Client: One serine on my target pairs its backbone with a strand of my minibinder. What surrounds it?

The target, a candidate secreted effector protein from Blumeria hordei: MKFFSSASTAALTCLLSLVPVAHGEPYFKCTQNTIFTMAELQRDKVYFLETNAKHGDPLGPNGEAYPTHRYSMIPNRGYTTTYLFQLVDEAPTFRVFEKQSREFYPCNLIEN

The starting binder: MKVRLIIVDPGENPEMLSIDNPDFREEVEFESDDPEDIKRQARRWAERFIRKYGMEEYAENFLNHIREEVEEDLEDLELRQ

This is the structural model for those sequences.
Amino acid sequence: MKFFSSASTAALTCLLSLVPVAHGEPYFKCTQNTIFTMAELQRDKVYFLETNAKHGDPLGPNGEAYPTHRYSMIPNRGYTTTYLFQLVDEAPTFRVFEKQSREFYPCNLIEN
Amino acid sequence: MKVRLIIVDPGENPEMLSIDNPDFREEVEFESDDPEDIKRQARRWAERFIRKYGMEEYAENFLNHIREEVEEDLEDLELRQ
Repeated sequence: MKFFSSASTAALTCLLSLVPVAHGEPYFKCTQNTIFTMAELQRDKVYFLETNAKHGDPLGPNGEAYPTHRYSMIPNRGYTTTYLFQLVDEAPTFRVFEKQSREFYPCNLIEN
Repeated sequence: MKVRLIIVDPGENPEMLSIDNPDFREEVEFESDDPEDIKRQARRWAERFIRKYGMEEYAENFLNHIREEVEEDLEDLELRQ
């Protein structure tokens, strides 16, 4: 017989012990140590326009197109690529993508 | 037809790209009724950009990037007909 009742008690204790309160400004992390903080994106909401959306941009789960901002990075670090930002109605408010070979790859939201 | 590009440089902190603090932001627009003329304008602009900012070491990467972005924008404009 396994320790299921003991594991249930230990799992509850472990869950309380394993949920550290993460604090800090959230940010999106792309490749090559490129990051975009939530505060920066919030401040630049004025640049997110529906008319900036293009064919091939990522869509929402129901096929939604979102207000969009995009720009290319100057290659003073050796590589140029395009970053795409979308304003969505649900947390975390933004979707951030890095373009590689005509495809958009999501950047990871880091909270802490 | 109009194709617009925005180029940024994240400044002194390369690990911190900030829309709020671009040390450099350049917007360029190419306009023509002929898609091939837009491609020529973009290539010429990109070559001038490389010389202006001393980016000859990165020229091939940058020229390819600009060409691809312009071609994709032209494709998108055609799909909107």

Consultant: That is the target's S72. The binder's first strand runs along target residues 71 to 74, while its second helix reaches from the target's T80 toward K54, H55, K99 and R102. All structures and binding effects here are model predictions, not experimental findings. Each design is compared with the parent sequence, the best so far.

Client: Would V to D at position 8 and E to Q at position 72 be worth keeping in the binder?

Consultant: No, predicted binding declines sharply, with no reliable pose. The binder's V8 rests against the target's Y71 and M73, and its E72 forms salt bridges with the target's K99 and R102. Adding charge at a nonpolar contact and neutralizing E72 could each hurt.

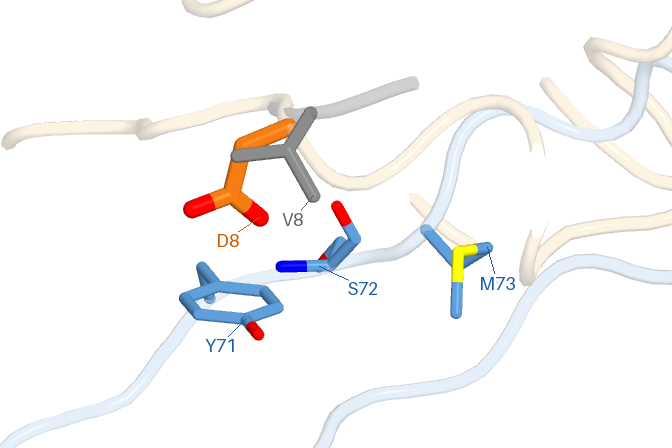
V to D at position 8, overlaid near target Y71, S72 and M73, with the old side chain gray, the new orange and the target blue. In every panel, a dashed line is a polar contact in that particular model; a bond that most other predictions lack is treated as absent in the text.

Client: How would binding shift with I to Y at position 6 and E to W at position 15?

Consultant: It would likely weaken. The binder's Y6 keeps the contacts with the target's Y71 and S72. Its W15 only grazes the target around N33, where glutamate sat against that residue, so the added bulk seems to buy little.

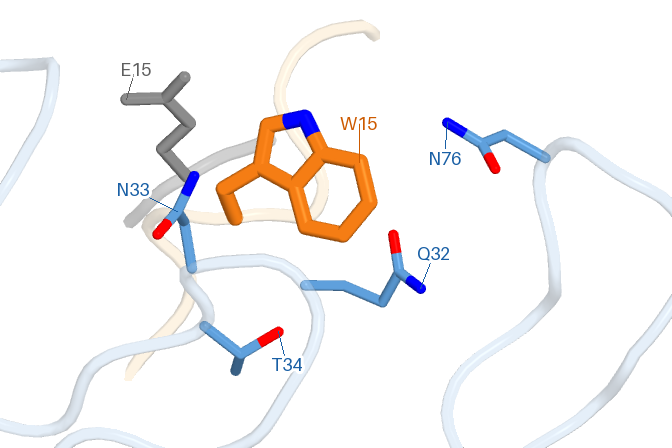
E to W at position 15, near target Q32, N33, T34 and N76.

Client: Do F to K at position 49 and Y to F at position 58 make it bind better?

Consultant: No, predicted binding is far worse, and no trustworthy pose emerges. The binder's F49 covers the target's I74, a nonpolar partner probably ill suited to lysine. Its Y58, against the target's P75 and G78, loses a hydroxyl too, so blame is uncertain.

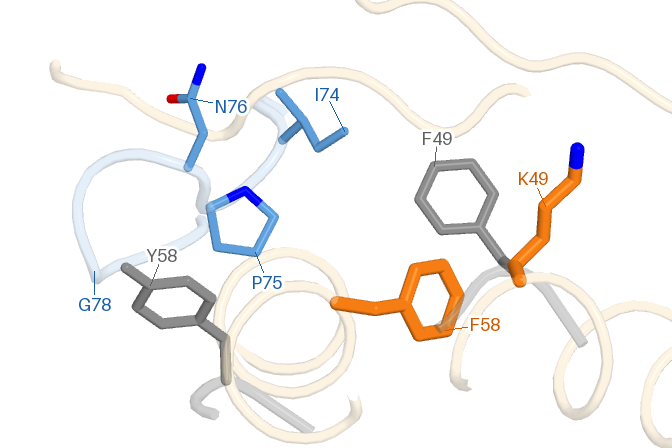
F to K at position 49 and Y to F at position 58, overlaid near target I74, P75 and G78.

Client: How is binding affected by V to Y at position 8 and D to R at position 76?

Consultant: Very negatively, in the prediction, with no dependable placement. Tyrosine may crowd the strand pairing. Arginine would bring positive charge beside the target's K54, where the binder's D76 sits and hydrogen bonds to the target's H55 backbone.

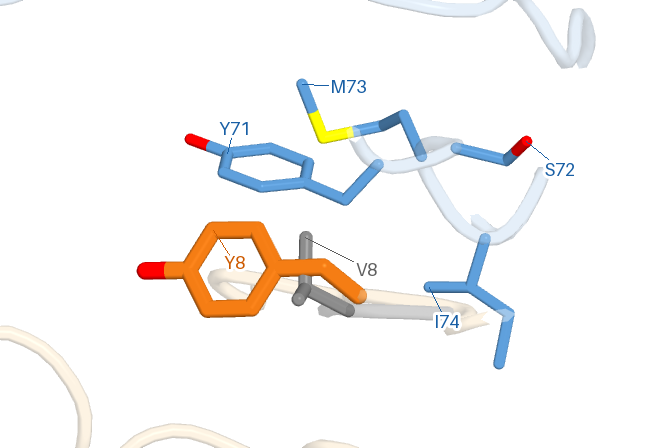
V to Y at position 8, overlaid near target residues Y71 to I74.

Client: Do I to S at position 7 and S to R at position 18 improve recognition?

Consultant: No, predicted recognition worsens greatly, leaving the pose unresolved. The binder's I7 leans on the target's I74, and serine offers much less nonpolar surface. That is the likelier cause, since the binder's S18 has no steady contact.

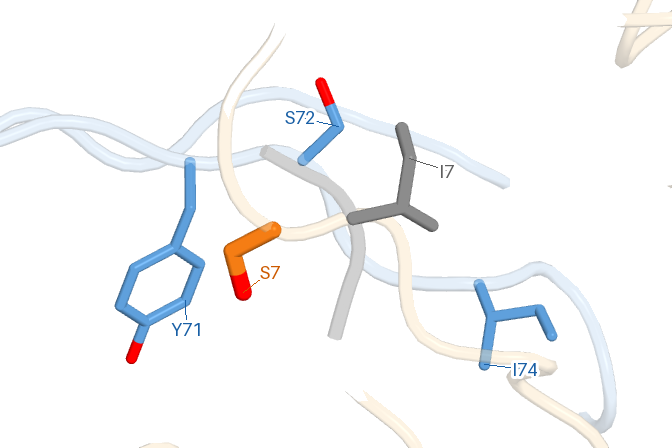
I to S at position 7, overlaid near target Y71, S72 and I74.

Client: Are E to I at position 12 and D to L at position 76 worth adopting?

Consultant: No, computed binding falls steeply, without a credible pose. The binder's E12 has no lasting contact, so suspicion falls on leucine, whose side chain cannot hydrogen bond to the target's H55.

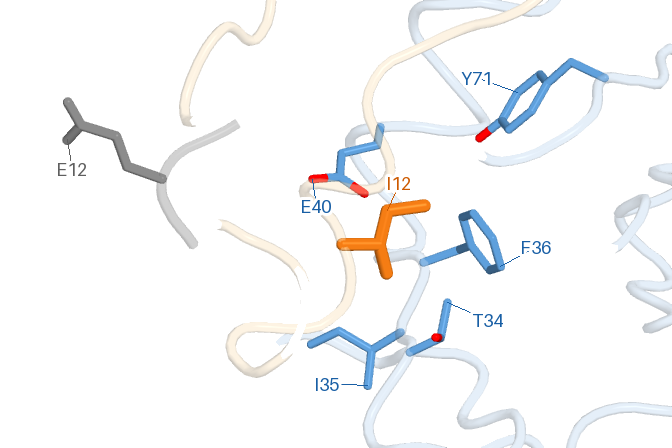
E to I at position 12, overlaid near target I35, F36 and E40.

Client: What shift follows M to L at position 55 and E to R at position 69?

Consultant: Binding would probably weaken. The binder's L55 keeps the target's I74 but loses P75. Its R69 gives up a hydrogen bond to the target's T82 and a salt bridge with K99, and sits near the like-charged K54, suggesting repulsion.

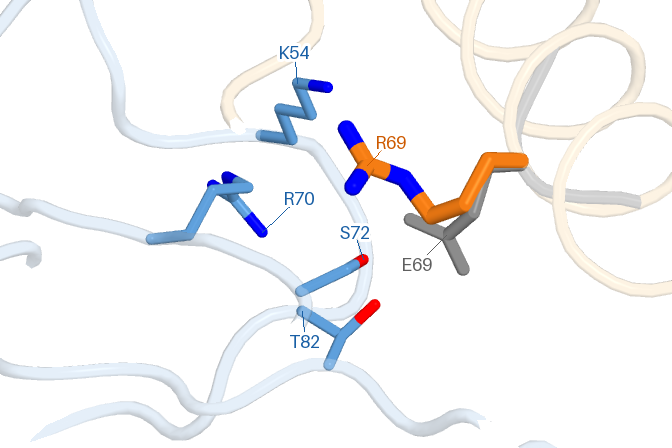
E to R at position 69, near target K54, R70 and T82.

Client: Does it bind better with H to F at position 65 and E to Y at position 72?

Consultant: Yes, predicted binding goes up, making this the parent sequence. The binder's F65 still lies against the target's S72, T80 and T81, without histidine's hydrogen bond. Its Y72 trades two salt bridges for packing against the target's K54, G56, K99 and F104, plus hydrogen bonds to H55 and D57. A ring with a hydroxyl plausibly suits this mixed surface, though neither substitution is isolated.

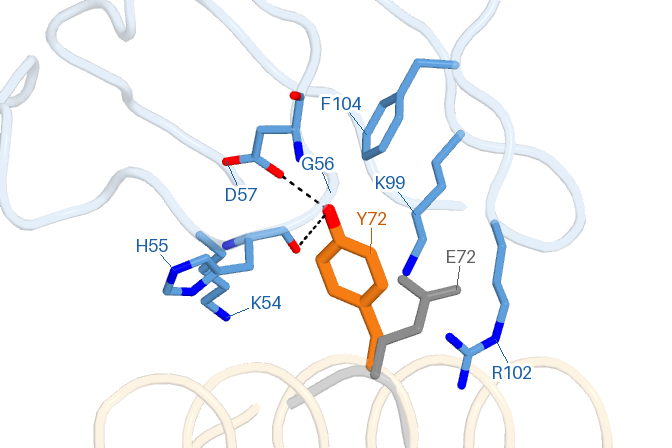
E to Y at position 72, near target K54, H55, D57, K99 and F104.

Client: What is the effect of L to A at position 17 and D to A at position 76?

Consultant: Negative, by prediction, and the pose moves. The binder's A17 loses leucine's contact with the target's N76. Its A76 still touches the target's K54 and H55 but drops both hydrogen bonds to H55, again suggesting aspartate matters.

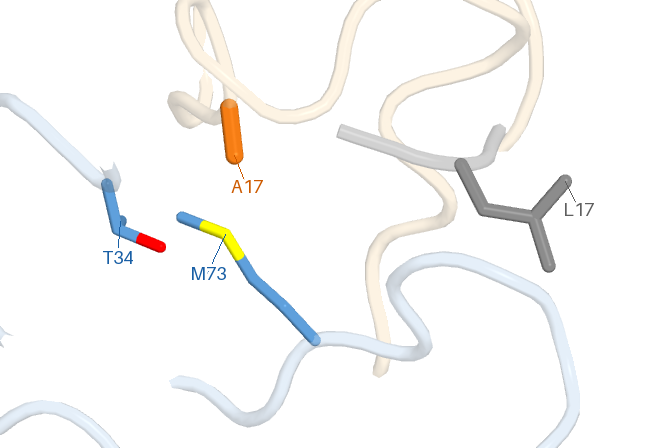
L to A at position 17, with target T34 and M73.

Client: Is recognition improved by V to I at position 8 and E to R at position 47?

Consultant: No, modelled recognition worsens. The pose shifts, but the binder's I8 retains valine's contacts and adds a backbone bond to the target's I74, while position 47 stays off the target. The contacts don't explain the loss.

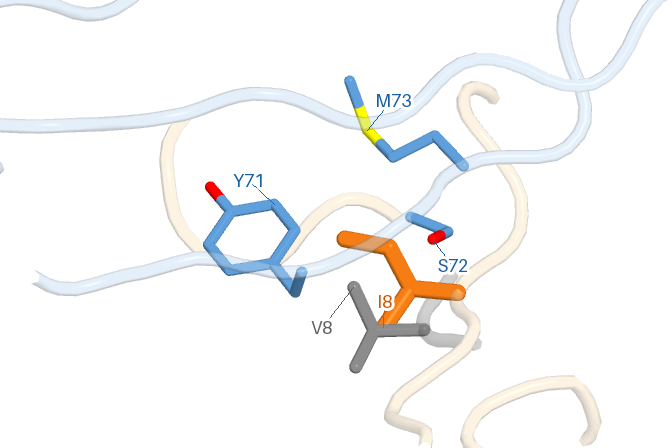
V to I at position 8, near target Y71, S72 and M73.

Client: Should I keep L to V at position 17 and R to Q at position 80?

Consultant: No, expected binding declines. The binder's V17 swaps the target's N76 for I74 and P75, gaining a backbone bond. Its Q80 loses arginine's hydrogen bond to the target's A53 backbone and merely brushes H55, perhaps lacking the reach.

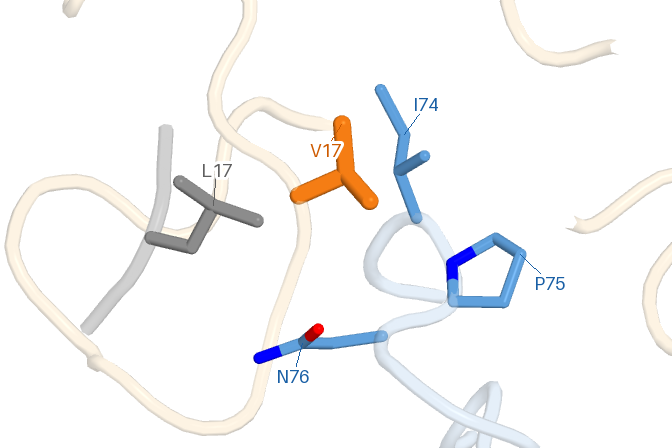
L to V at position 17, near target I74, P75 and N76.

Client: How would binding move with V to D at position 8 and L to K at position 79?

Consultant: It would likely weaken. In a shifted pose, the binder's D8 keeps the target's Y71 and S72 but loses M73. Its K79 still meets the target's H55, while its D76 loses one bond there. Both spots may prefer nonpolar side chains.

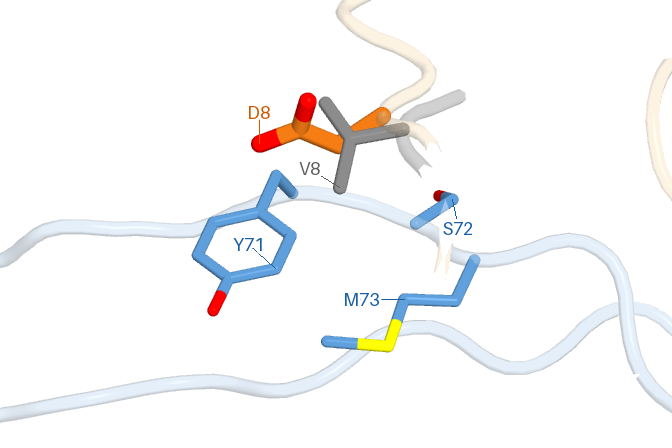
V to D at position 8, beside target Y71, S72 and M73.

Client: Do G to Y at position 11 and Y to N at position 72 help it bind?

Consultant: No, it is predicted to bind far worse, with no convincing pose. Asparagine is probably too small to span the target's K54, D57 and F104 as tyrosine does. The binder's G11 has no steady contact, but replacing it could strain its loop.

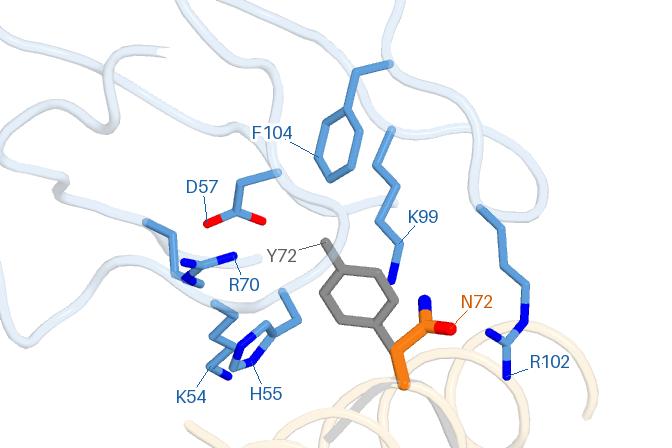
Y to N at position 72, overlaid near target K54, D57, K99 and F104.

Client: How is binding affected by V to M at position 8 and P to K at position 10?

Consultant: Positively, the model predicts, so this becomes the parent sequence. The pose shifts, and the binder's M8 keeps the target's Y71 and S72 but loses M73. Where proline touched only M73, the binder's K10 also reaches the target's F36, hydrogen bonds to the I35 backbone and forms a salt bridge with E40. The binder's M16 gains the target's P75. Lysine's length and charge look useful, but the substitutions share credit.

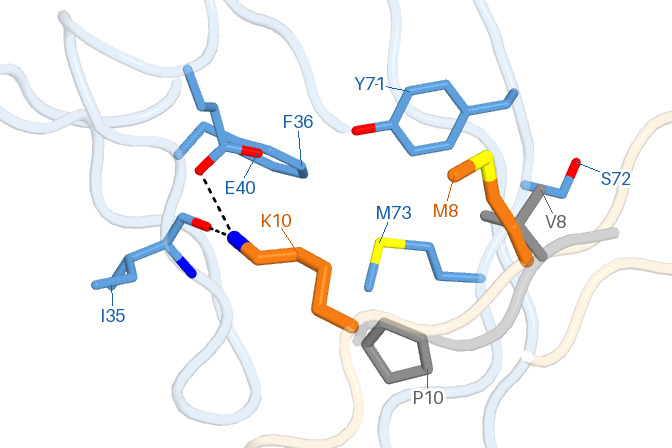
V to M at position 8 and P to K at position 10, near target I35, F36, E40 and Y71.

Client: Do I to E at position 19 and D to E at position 23 confer better recognition?

Consultant: No, predicted recognition is about the same, so the parent sequence stays. Neither binder loop position steadily touches the target, before or after, though the binder's M16 loses the target's P75.

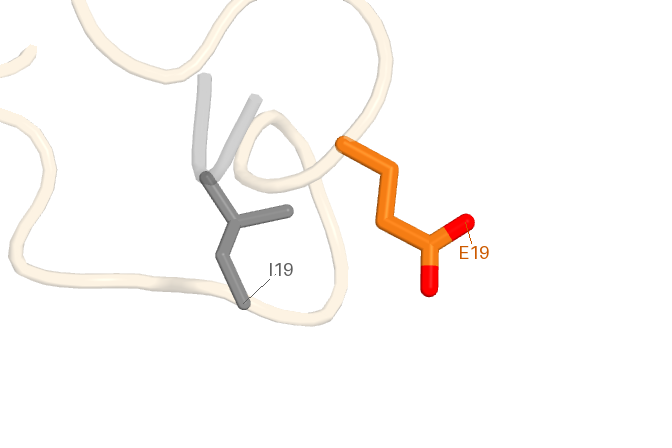
I to E at position 19, with no target residue close enough to draw.

Client: Would I to E at position 19 be worth keeping with E to R at position 47?

Consultant: No, predicted binding declines, though neither contacts the target. The binder's M16 again loses the target's P75, while its N13 gains a bond to the target's I74 backbone. Since E19 was tolerated in the previous design, R47 is the suspect, for reasons the contacts leave unclear.

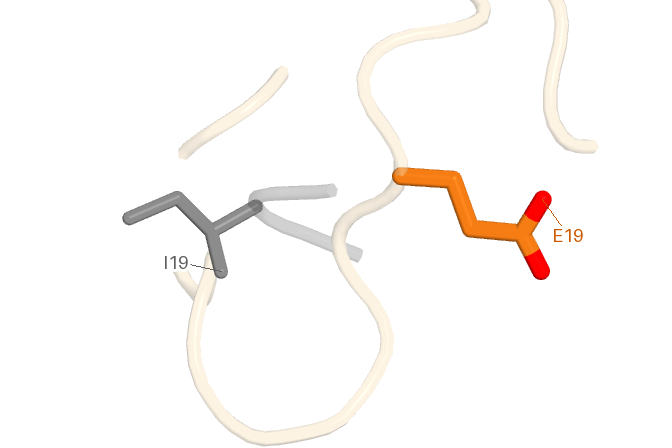
I to E at position 19, again with no target residue nearby.

Client: Which design comes out best?

Consultant: The one carrying M8, K10, F65 and Y72, predicted to bind far better than the start, with a confidently modelled interface.

Its sequence: MKVRLIIMDKGENPEMLSIDNPDFREEVEFESDDPEDIKRQARRWAERFIRKYGMEEYAENFLNFIREEVEYDLEDLELRQ

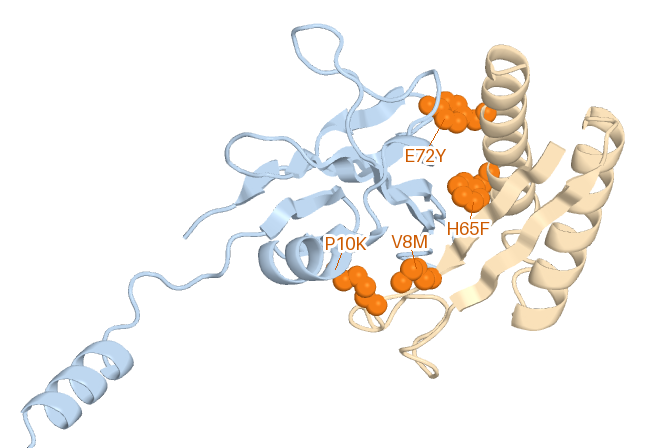
The final complex, target pale blue and binder pale orange, with changed side chains as orange spheres.

Client: So what does this target want?

Consultant: The predictions favor a binder strand paired with the target's S72, with nonpolar I6 and M8 against Y71, and a long positive side chain at binder position 10 reaching the target's E40. They favor binder I7, F49 and M55 covering the target's I74.

Along the binder's second helix, they favor F65 over the target's T80 and T81, and Y72 between its K54, D57 and F104. Acids at binder positions 69, 73, 75 and 76 suit the target's K99, K54, R102 and H55, while the binder's L79 and R80 meet the target's H55 and A53.

Though every substitution comes paired, the predictions argue against aspartate or tyrosine at binder position 8, polar replacements at 7 or 49, arginine at 47 or 69, shrinking Y72 and replacing D76.